Biochemist: The target is the ribonuclease P protein component from Actinomycetes: MPGESTPPTRAGFVVSKAVGVAVVRNKVKRRLRHLVRERLSELPPGSLVVVRALPGAGDADHAQLAQDLDAAFKRLLSGGAR

The starting design is a 74-residue minibinder: DAFEFFKKMFPNAKFVEEEEDARVSGLLVISKEEVKRFSKKEREELEKRFKEFKKKGEDVEDIWKMIKDAMESQ

Backbone model:
Amino acid sequence: MPGESTPPTRAGFVVSKAVGVAVVRNKVKRRLRHLVRERLSELPPGSLVVVRALPGAGDADHAQLAQDLDAAFKRLLSGGAR
Amino acid sequence: DAFEFFKKMFPNAKFVEEEEDARVSGLLVISKEEVKRFSKKEREELEKRFKEFKKKGEDVEDIWKMIKDAMESQ
Repeated sequence: MPGESTPPTRAGFVVSKAVGVAVVRNKVKRRLRHLVRERLSELPPGSLVVVRALPGAGDADHAQLAQDLDAAFKRLLSGGAR
Repeated sequence: DAFEFFKKMFPNAKFVEEEEDARVSGLLVISKEEVKRFSKKEREELEKRFKEFKKKGEDVEDIWKMIKDAMESQ
């Protein structure tokens, strides 16, 4: 590959205080980060992604979070994002 | 909360919001072009607001680093 001209797509997370205490919020953030990493290539290079987690994310299992993220990405991409 | 703030700071970003009882309620995608459009005044306001969120105990350090790096890589 010649040189890279655009940084990779990256993700950041807003986890509501209503999700729980810091330990719970950090766990949710870790789980969401792993799940989102697999989908970053679907977005234009250099994009920044902000994901918001609400109450209930602290009680969700991996499959539930994966399903929620998949649905959100599908809606975003099908809604006319280039 | 911080997500609503990001929606206001990046008005051209694509976003989706789910119902309030969803576990993942929002996804906001900010293009590199949108980050590049920030004026010096807007960059200062953004940094000020991140400092305020940190003082309130919001975990926004990863988002700040992400945005700051994107602005500086231009």

How does it sit?

Structural biologist: Its second strand pairs with the target strand running from Leu48 to Arg52. On one side, binder Phe3, Phe6, Ile63 and Met66 cover the target's sheet around Val14, Leu48 and Val50. On the other, binder Val16, Leu27 and Val29 meet the target helix carrying Leu76. All structures and changes in binding here come from computation, not measurement.

Biochemist: What does the first round, V24F/K32E, do to the binder?

Structural biologist: Loop residue Val24 rests against target Asp68, and Lys32, in the second helix, against target Gly46. The pair is predicted to be neutral. Phe24 only grazes the target, while Glu32 makes a backbone hydrogen bond with Gly46, so small effects may cancel. The starting design remains the incumbent, the best so far, on which each round builds. Only gains are carried forward.

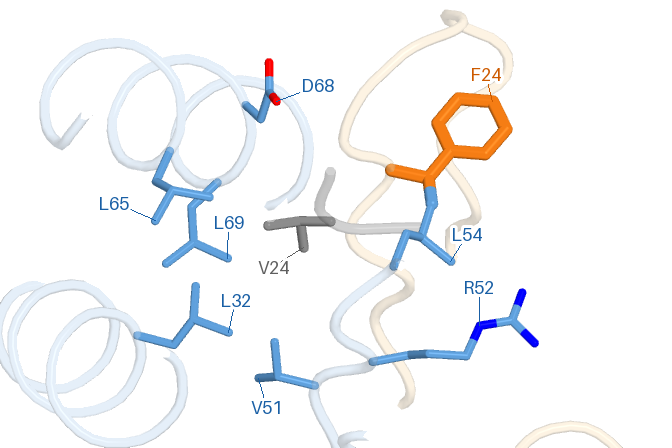
V24F is shown near target Arg52, Leu54 and Asp68, with the old side chain gray, the new one orange and target residues blue. In every panel, a dashed line is a polar contact in that particular model; the text follows the consensus of the predictions, so the two can differ.

Biochemist: And K14L?

Structural biologist: Lys14, in the first strand, skims target Leu76 and Ala81. Leucine is predicted to be tolerated. It settles against Leu76, but that extra hydrophobic contact apparently adds little.

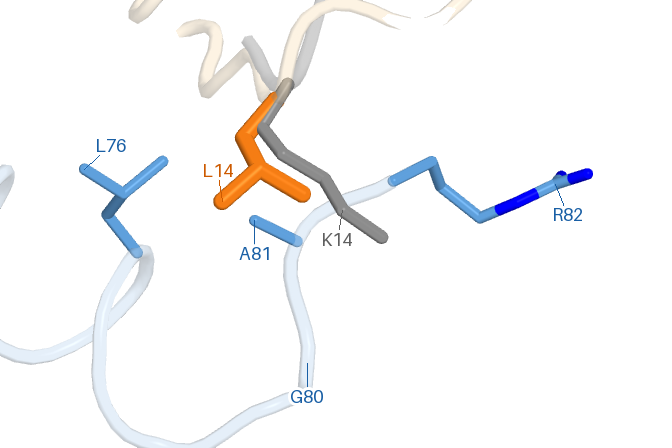
K14L is shown with target Leu76 and Ala81.

Biochemist: What about V29K?

Structural biologist: Val29, on the pairing strand, touches target Leu43, Val49 and Leu76. Predicted binding is about the same. Lys29 lies against target Ser47 and Leu76, its hydrocarbon stem perhaps standing in for valine.

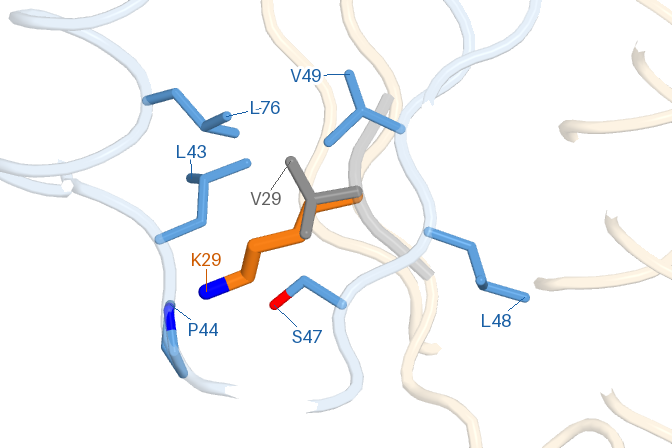
V29K appears among target Leu43, Ser47, Val49 and Leu76.

Biochemist: How does E18L fare?

Structural biologist: Glu18, in a loop, forms a salt bridge with target Arg75. The substitution brings a predicted gain and becomes the incumbent. Leu18 touches target Ala72 as well as Arg75. Covering this helix surface with a nonpolar side chain is probably worth more than a salt bridge that competes with water.

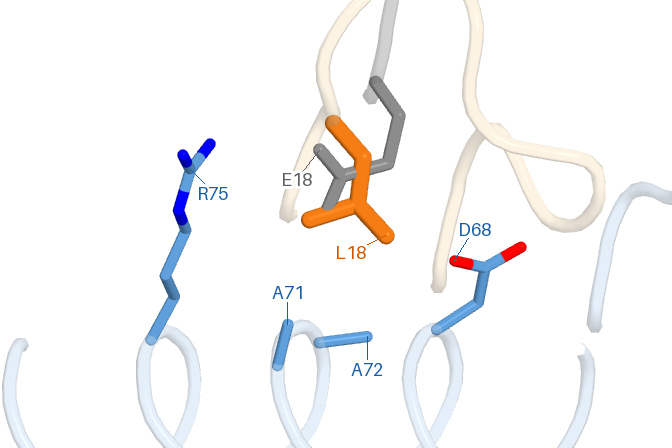
E18L is shown beside target Ala71, Ala72 and Arg75.

Biochemist: What happens with I63F/D69E?

Structural biologist: Both sit in the fourth helix. Ile63 covers target Gly12, Phe13 and Val14, while Asp69 hardly reaches target Arg10. This design is expected to be a weaker binder. Glu69 gains a salt bridge with Arg10, but Phe63 meets target Val14 and Val50, which binder Phe6 loses. The ring may compete with its neighbor, though neither substitution is isolated.

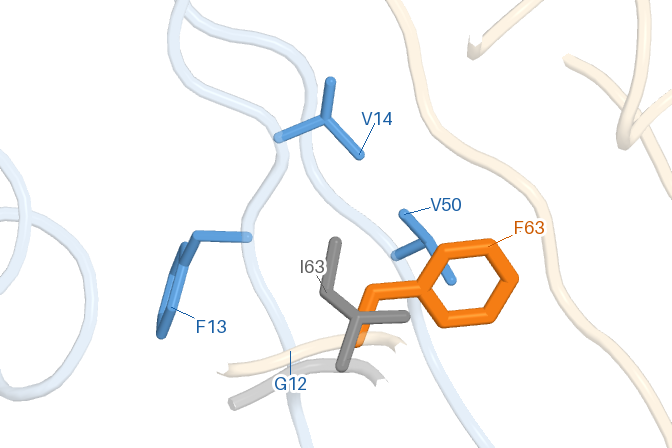
I63F is drawn with target Gly12, Phe13, Val14 and Val50.

Biochemist: And I30K?

Structural biologist: Ile30, on the pairing strand, makes a backbone hydrogen bond with target Leu48. Lysine is predicted to be damaging. That bond disappears, and Lys30 only brushes target Ser47. Beta-branched isoleucine favors strand geometry and probably keeps this end of the pairing in place.

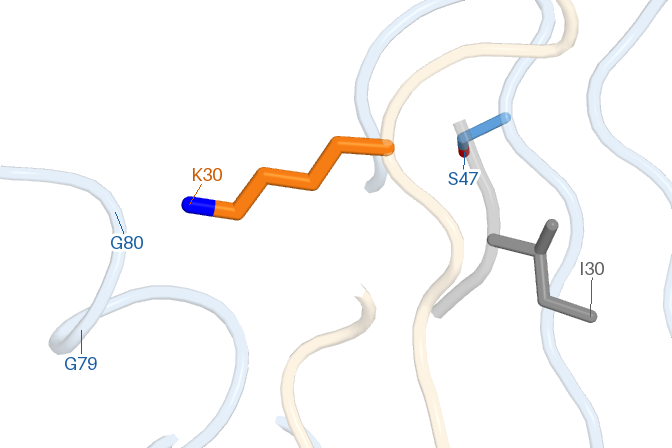
I30K is shown near target Ser47, Gly79 and Gly80, with the old binder overlaid on the new pose.

Biochemist: What does G26D do?

Structural biologist: Gly26, on the same strand, pairs its backbone with target Arg52. No real change in binding is predicted. Asp26 keeps the pairing, adds a salt bridge to Arg52 and touches target Leu54. However, the adjoining binder loop shifts its contacts, possibly offsetting the benefit.

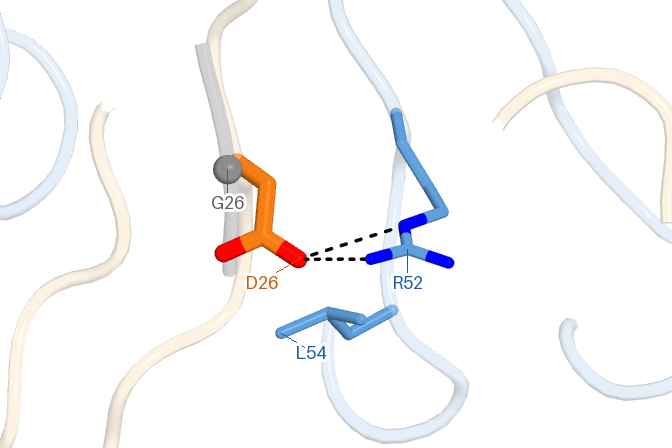
G26D appears beside target Arg52 and Leu54.

Biochemist: How about D1E/K32R?

Structural biologist: Terminal Asp1 forms a salt bridge with target Arg52, and Lys32 touches target Gly46. The pair is predicted to be tolerated. Glu1 keeps the bridge. Arg32 hydrogen-bonds to the backbone of target Pro8 and Gly46, but approaches target Arg10, where repulsion may cancel the advantage.

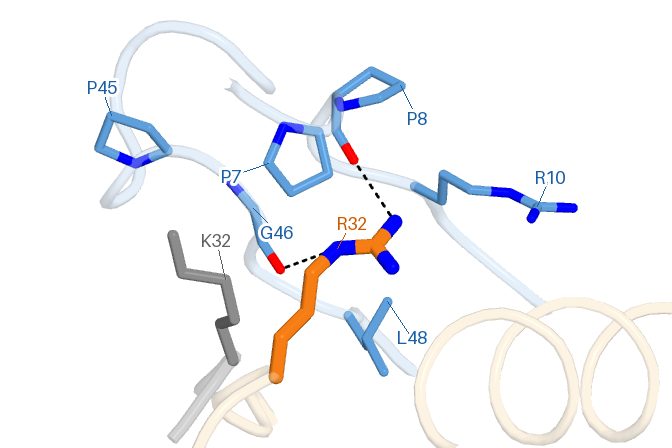
K32R is shown with target Pro7, Pro8, Arg10, Gly46 and Leu48.

Biochemist: What comes of I63Y/D69N?

Structural biologist: Ile63 lies across target Gly12 to Val14, with Asp69 at the fringe of target Arg10. The result is a predicted loss. Tyr63 retains those contacts and adds target Val50, while Asn69 stays marginal. The contacts don't explain it, though the larger ring may fit poorly.

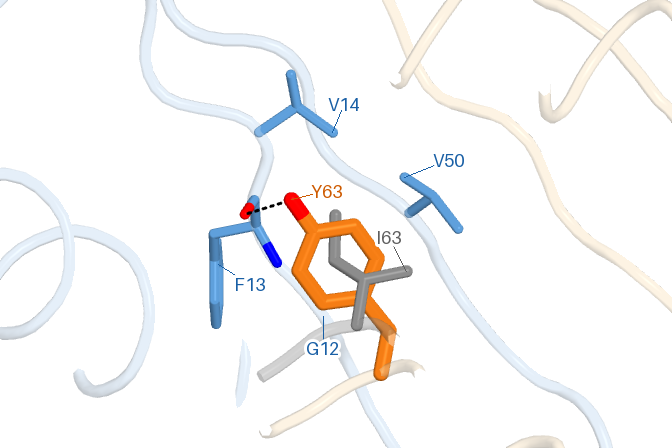
I63Y is drawn with target Gly12, Phe13, Val14 and Val50.

Biochemist: And G26Y/I63W?

Structural biologist: Gly26 pairs with target Arg52, and Ile63 covers that same stretch of sheet. A weaker binder is expected. Tyr26 leans on Arg52, Trp63 loses target Phe13, and binder Asp1 and Phe3 both let go of Arg52. Bulk at either position could be unsettling the first helix.

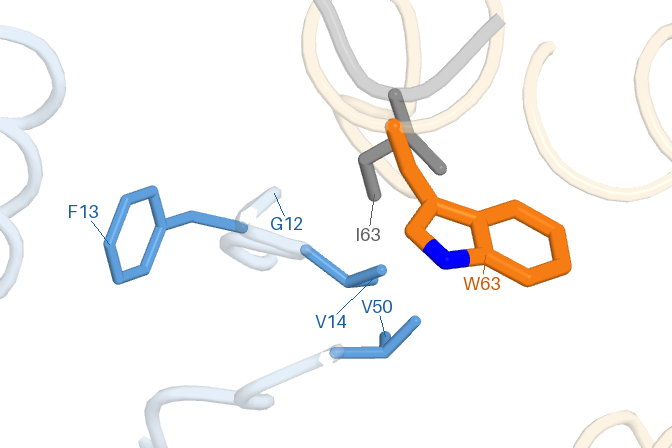
I63W appears with target Gly12, Phe13, Val14 and Val50.

Biochemist: What about G26Y alone?

Structural biologist: Gly26 offers target Arg52 only its backbone. Tyrosine is predicted to be damaging by itself. It preserves the hydrogen bond and lies against Arg52, while binder Val24 loses a hydrogen bond to target Asp68. Since aspartate is tolerated, the likely problem is the large ring, rather than having a side chain at all.

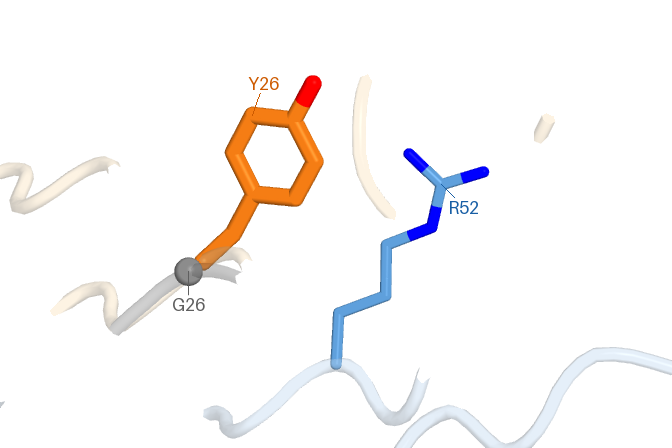
G26Y is shown beside target Arg52.

Biochemist: And D1E alone?

Structural biologist: Asp1 pairs its charge with target Arg52. Predicted binding holds steady. Glu1 makes the same salt bridge, suggesting either acid's length will do.

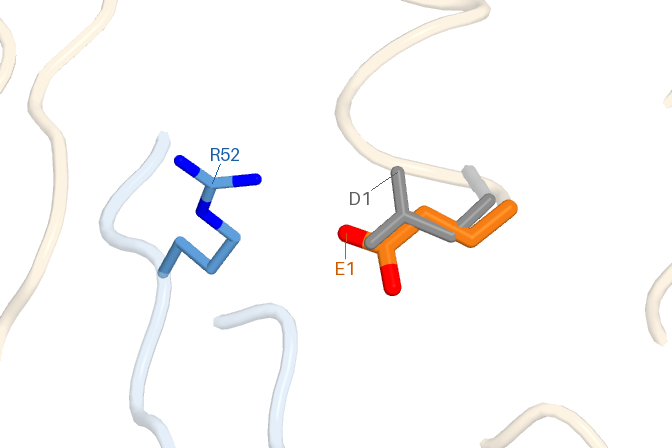
D1E is drawn with target Arg52.

Biochemist: What happens with A22Y/A70M?

Structural biologist: Loop residue Ala22 grazes target Leu54 and Asp68, and Ala70, in the fourth helix, touches target Leu48. The pair is predicted to be advantageous and joins E18L in the incumbent. Tyr22 rests on Asp68, Met70 spans target Ser47 and Leu48, and binder Ile67 now reaches Leu48 too. The larger side chains plausibly fill spare room at the edges, but neither can take sole credit.

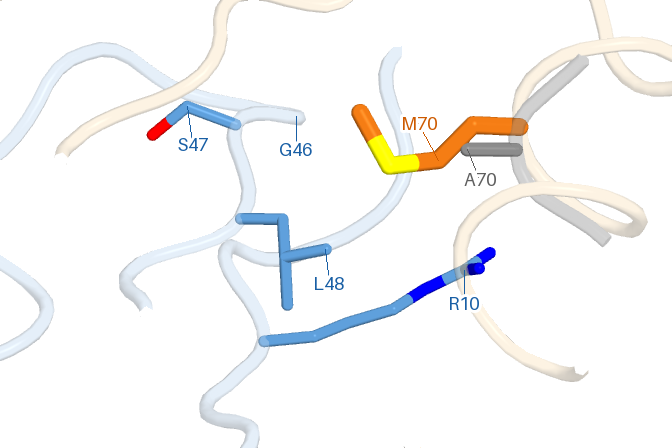
A70M is shown near target Arg10, Ser47 and Leu48.

Biochemist: How does K54E fare?

Structural biologist: Lys54, in the third helix, has no lasting contact with the target. The charge reversal is predicted to be neutral. Glu54 also stays clear, which is probably why.

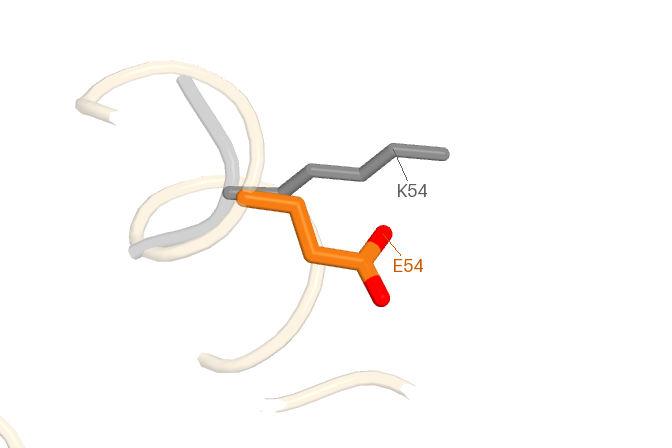
K54E is shown with no target residue near enough to draw.

Biochemist: What about R23Q/I67D?

Structural biologist: Loop residue Arg23 lies along target Gly56, Ala57, Ala60 and Gln64, with backbone bonds to Leu54 and Asp68. Binder Ile67 touches target Leu48. Together the substitutions give a predicted loss. Gln23 keeps the backbone bonds and adds hydrogen bonds to Gly56 and Ala57, but falls short of Ala60 and Gln64. Asp67 leaves Leu48. Lost packing at either site could be responsible.

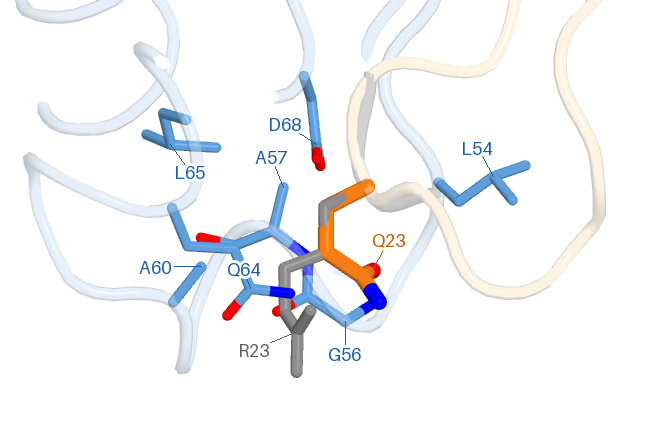
R23Q appears among target Leu54, Gly56, Ala57, Gln64 and Asp68.

Biochemist: And K32R by itself?

Structural biologist: In this incumbent, Lys32 only skims target Pro7 and Gly46. Arginine is predicted to be tolerated. It settles against Pro7, a peripheral contact that seems to matter little.

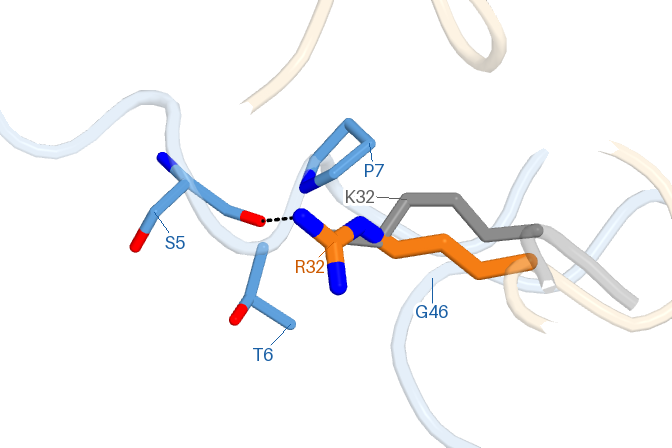
K32R is drawn near target Pro7 and Gly46.

Biochemist: What does F3V/L18F do?

Structural biologist: Phe3, in the first helix, covers target Val50 and Arg52, while Leu18 sits on target Ala71 and Ala72. This is expected to be a much weaker binder. Val3 trades Val50 for target Val14, which binder Phe6 loses. Phe18 keeps its contacts and adds target Arg75. Poorer packing over the sheet is a plausible cause, but Phe18 cannot be cleared.

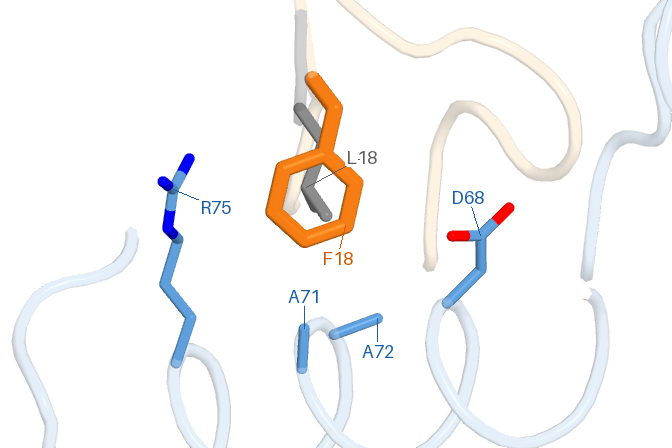
L18F is shown beside target Ala71, Ala72 and Arg75.

Biochemist: How about L18E/D59Y?

Structural biologist: Leu18 covers those same alanines, and loop residue Asp59 forms salt bridges with target Arg25 and Lys29. The predicted loss is large. Glu18 swaps the alanines for a salt bridge with target Arg75, and Tyr59 makes no stable contact. Undoing E18L probably hurts, and abandoning the basic patch may add to the cost.

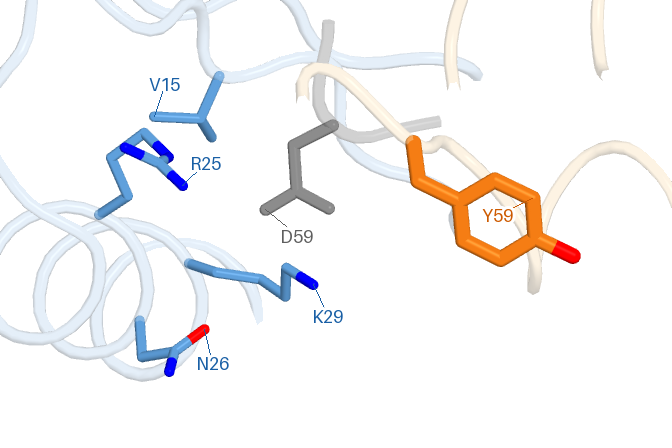
D59Y appears with target Arg25, Asn26 and Lys29.

Biochemist: And S25N?

Structural biologist: Ser25, on the pairing strand, bonds to the backbone of target Arg52 and touches target Leu54. Asparagine gives a predicted gain and enters the incumbent. It keeps both contacts and adds a hydrogen bond to Arg52, its longer amide side chain probably reinforcing the pairing.

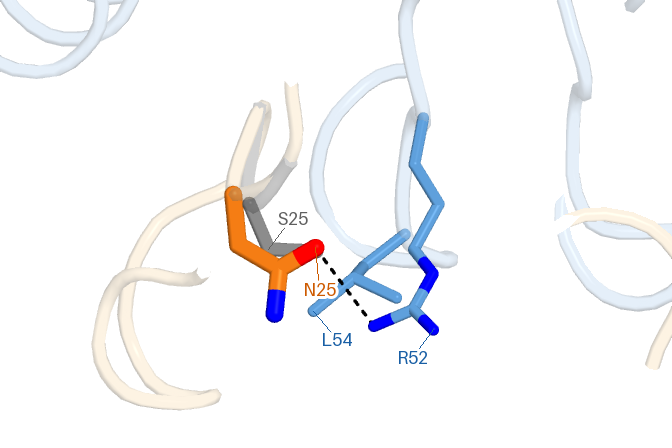
S25N is shown beside target Arg52 and Leu54.

Biochemist: Which design is best overall?

Structural biologist: The one carrying E18L/A22Y/S25N/A70M. Its interface is confidently modelled, and it is expected to be a much stronger binder than the start. Its sequence is: DAFEFFKKMFPNAKFVELEEDYRVNGLLVISKEEVKRFSKKEREELEKRFKEFKKKGEDVEDIWKMIKDMMESQ

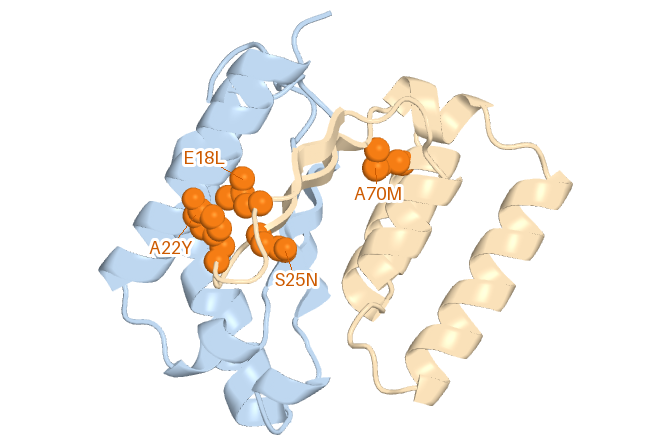
The final complex is shown with the target pale blue, the binder pale orange and the substituted side chains as orange spheres.

Biochemist: So what does this target want from a binder?

Structural biologist: The predictions favor a strand paired along target Leu48 to Arg52, with binder Asn25 for hydrogen bonding, glycine or aspartate at 26, and strand-forming Ile30. They favor leucine at binder position 18 against the target helix and, taken together, the larger Tyr22 and Met70 at the edges.

Less certainly, since the evidence comes from paired substitutions, they favor keeping the binder's aromatic Phe3 and aliphatic Ile63 and Ile67 over the sheet, its long Arg23, and its acidic Asp59 facing target Arg25 and Lys29. Binder positions 1, 14, 29, 32 and 54 accept the changes tried without benefit. The predictions argue against tyrosine at 26, lysine at 30, glutamate at 18 and, probably, aromatic bulk at 63.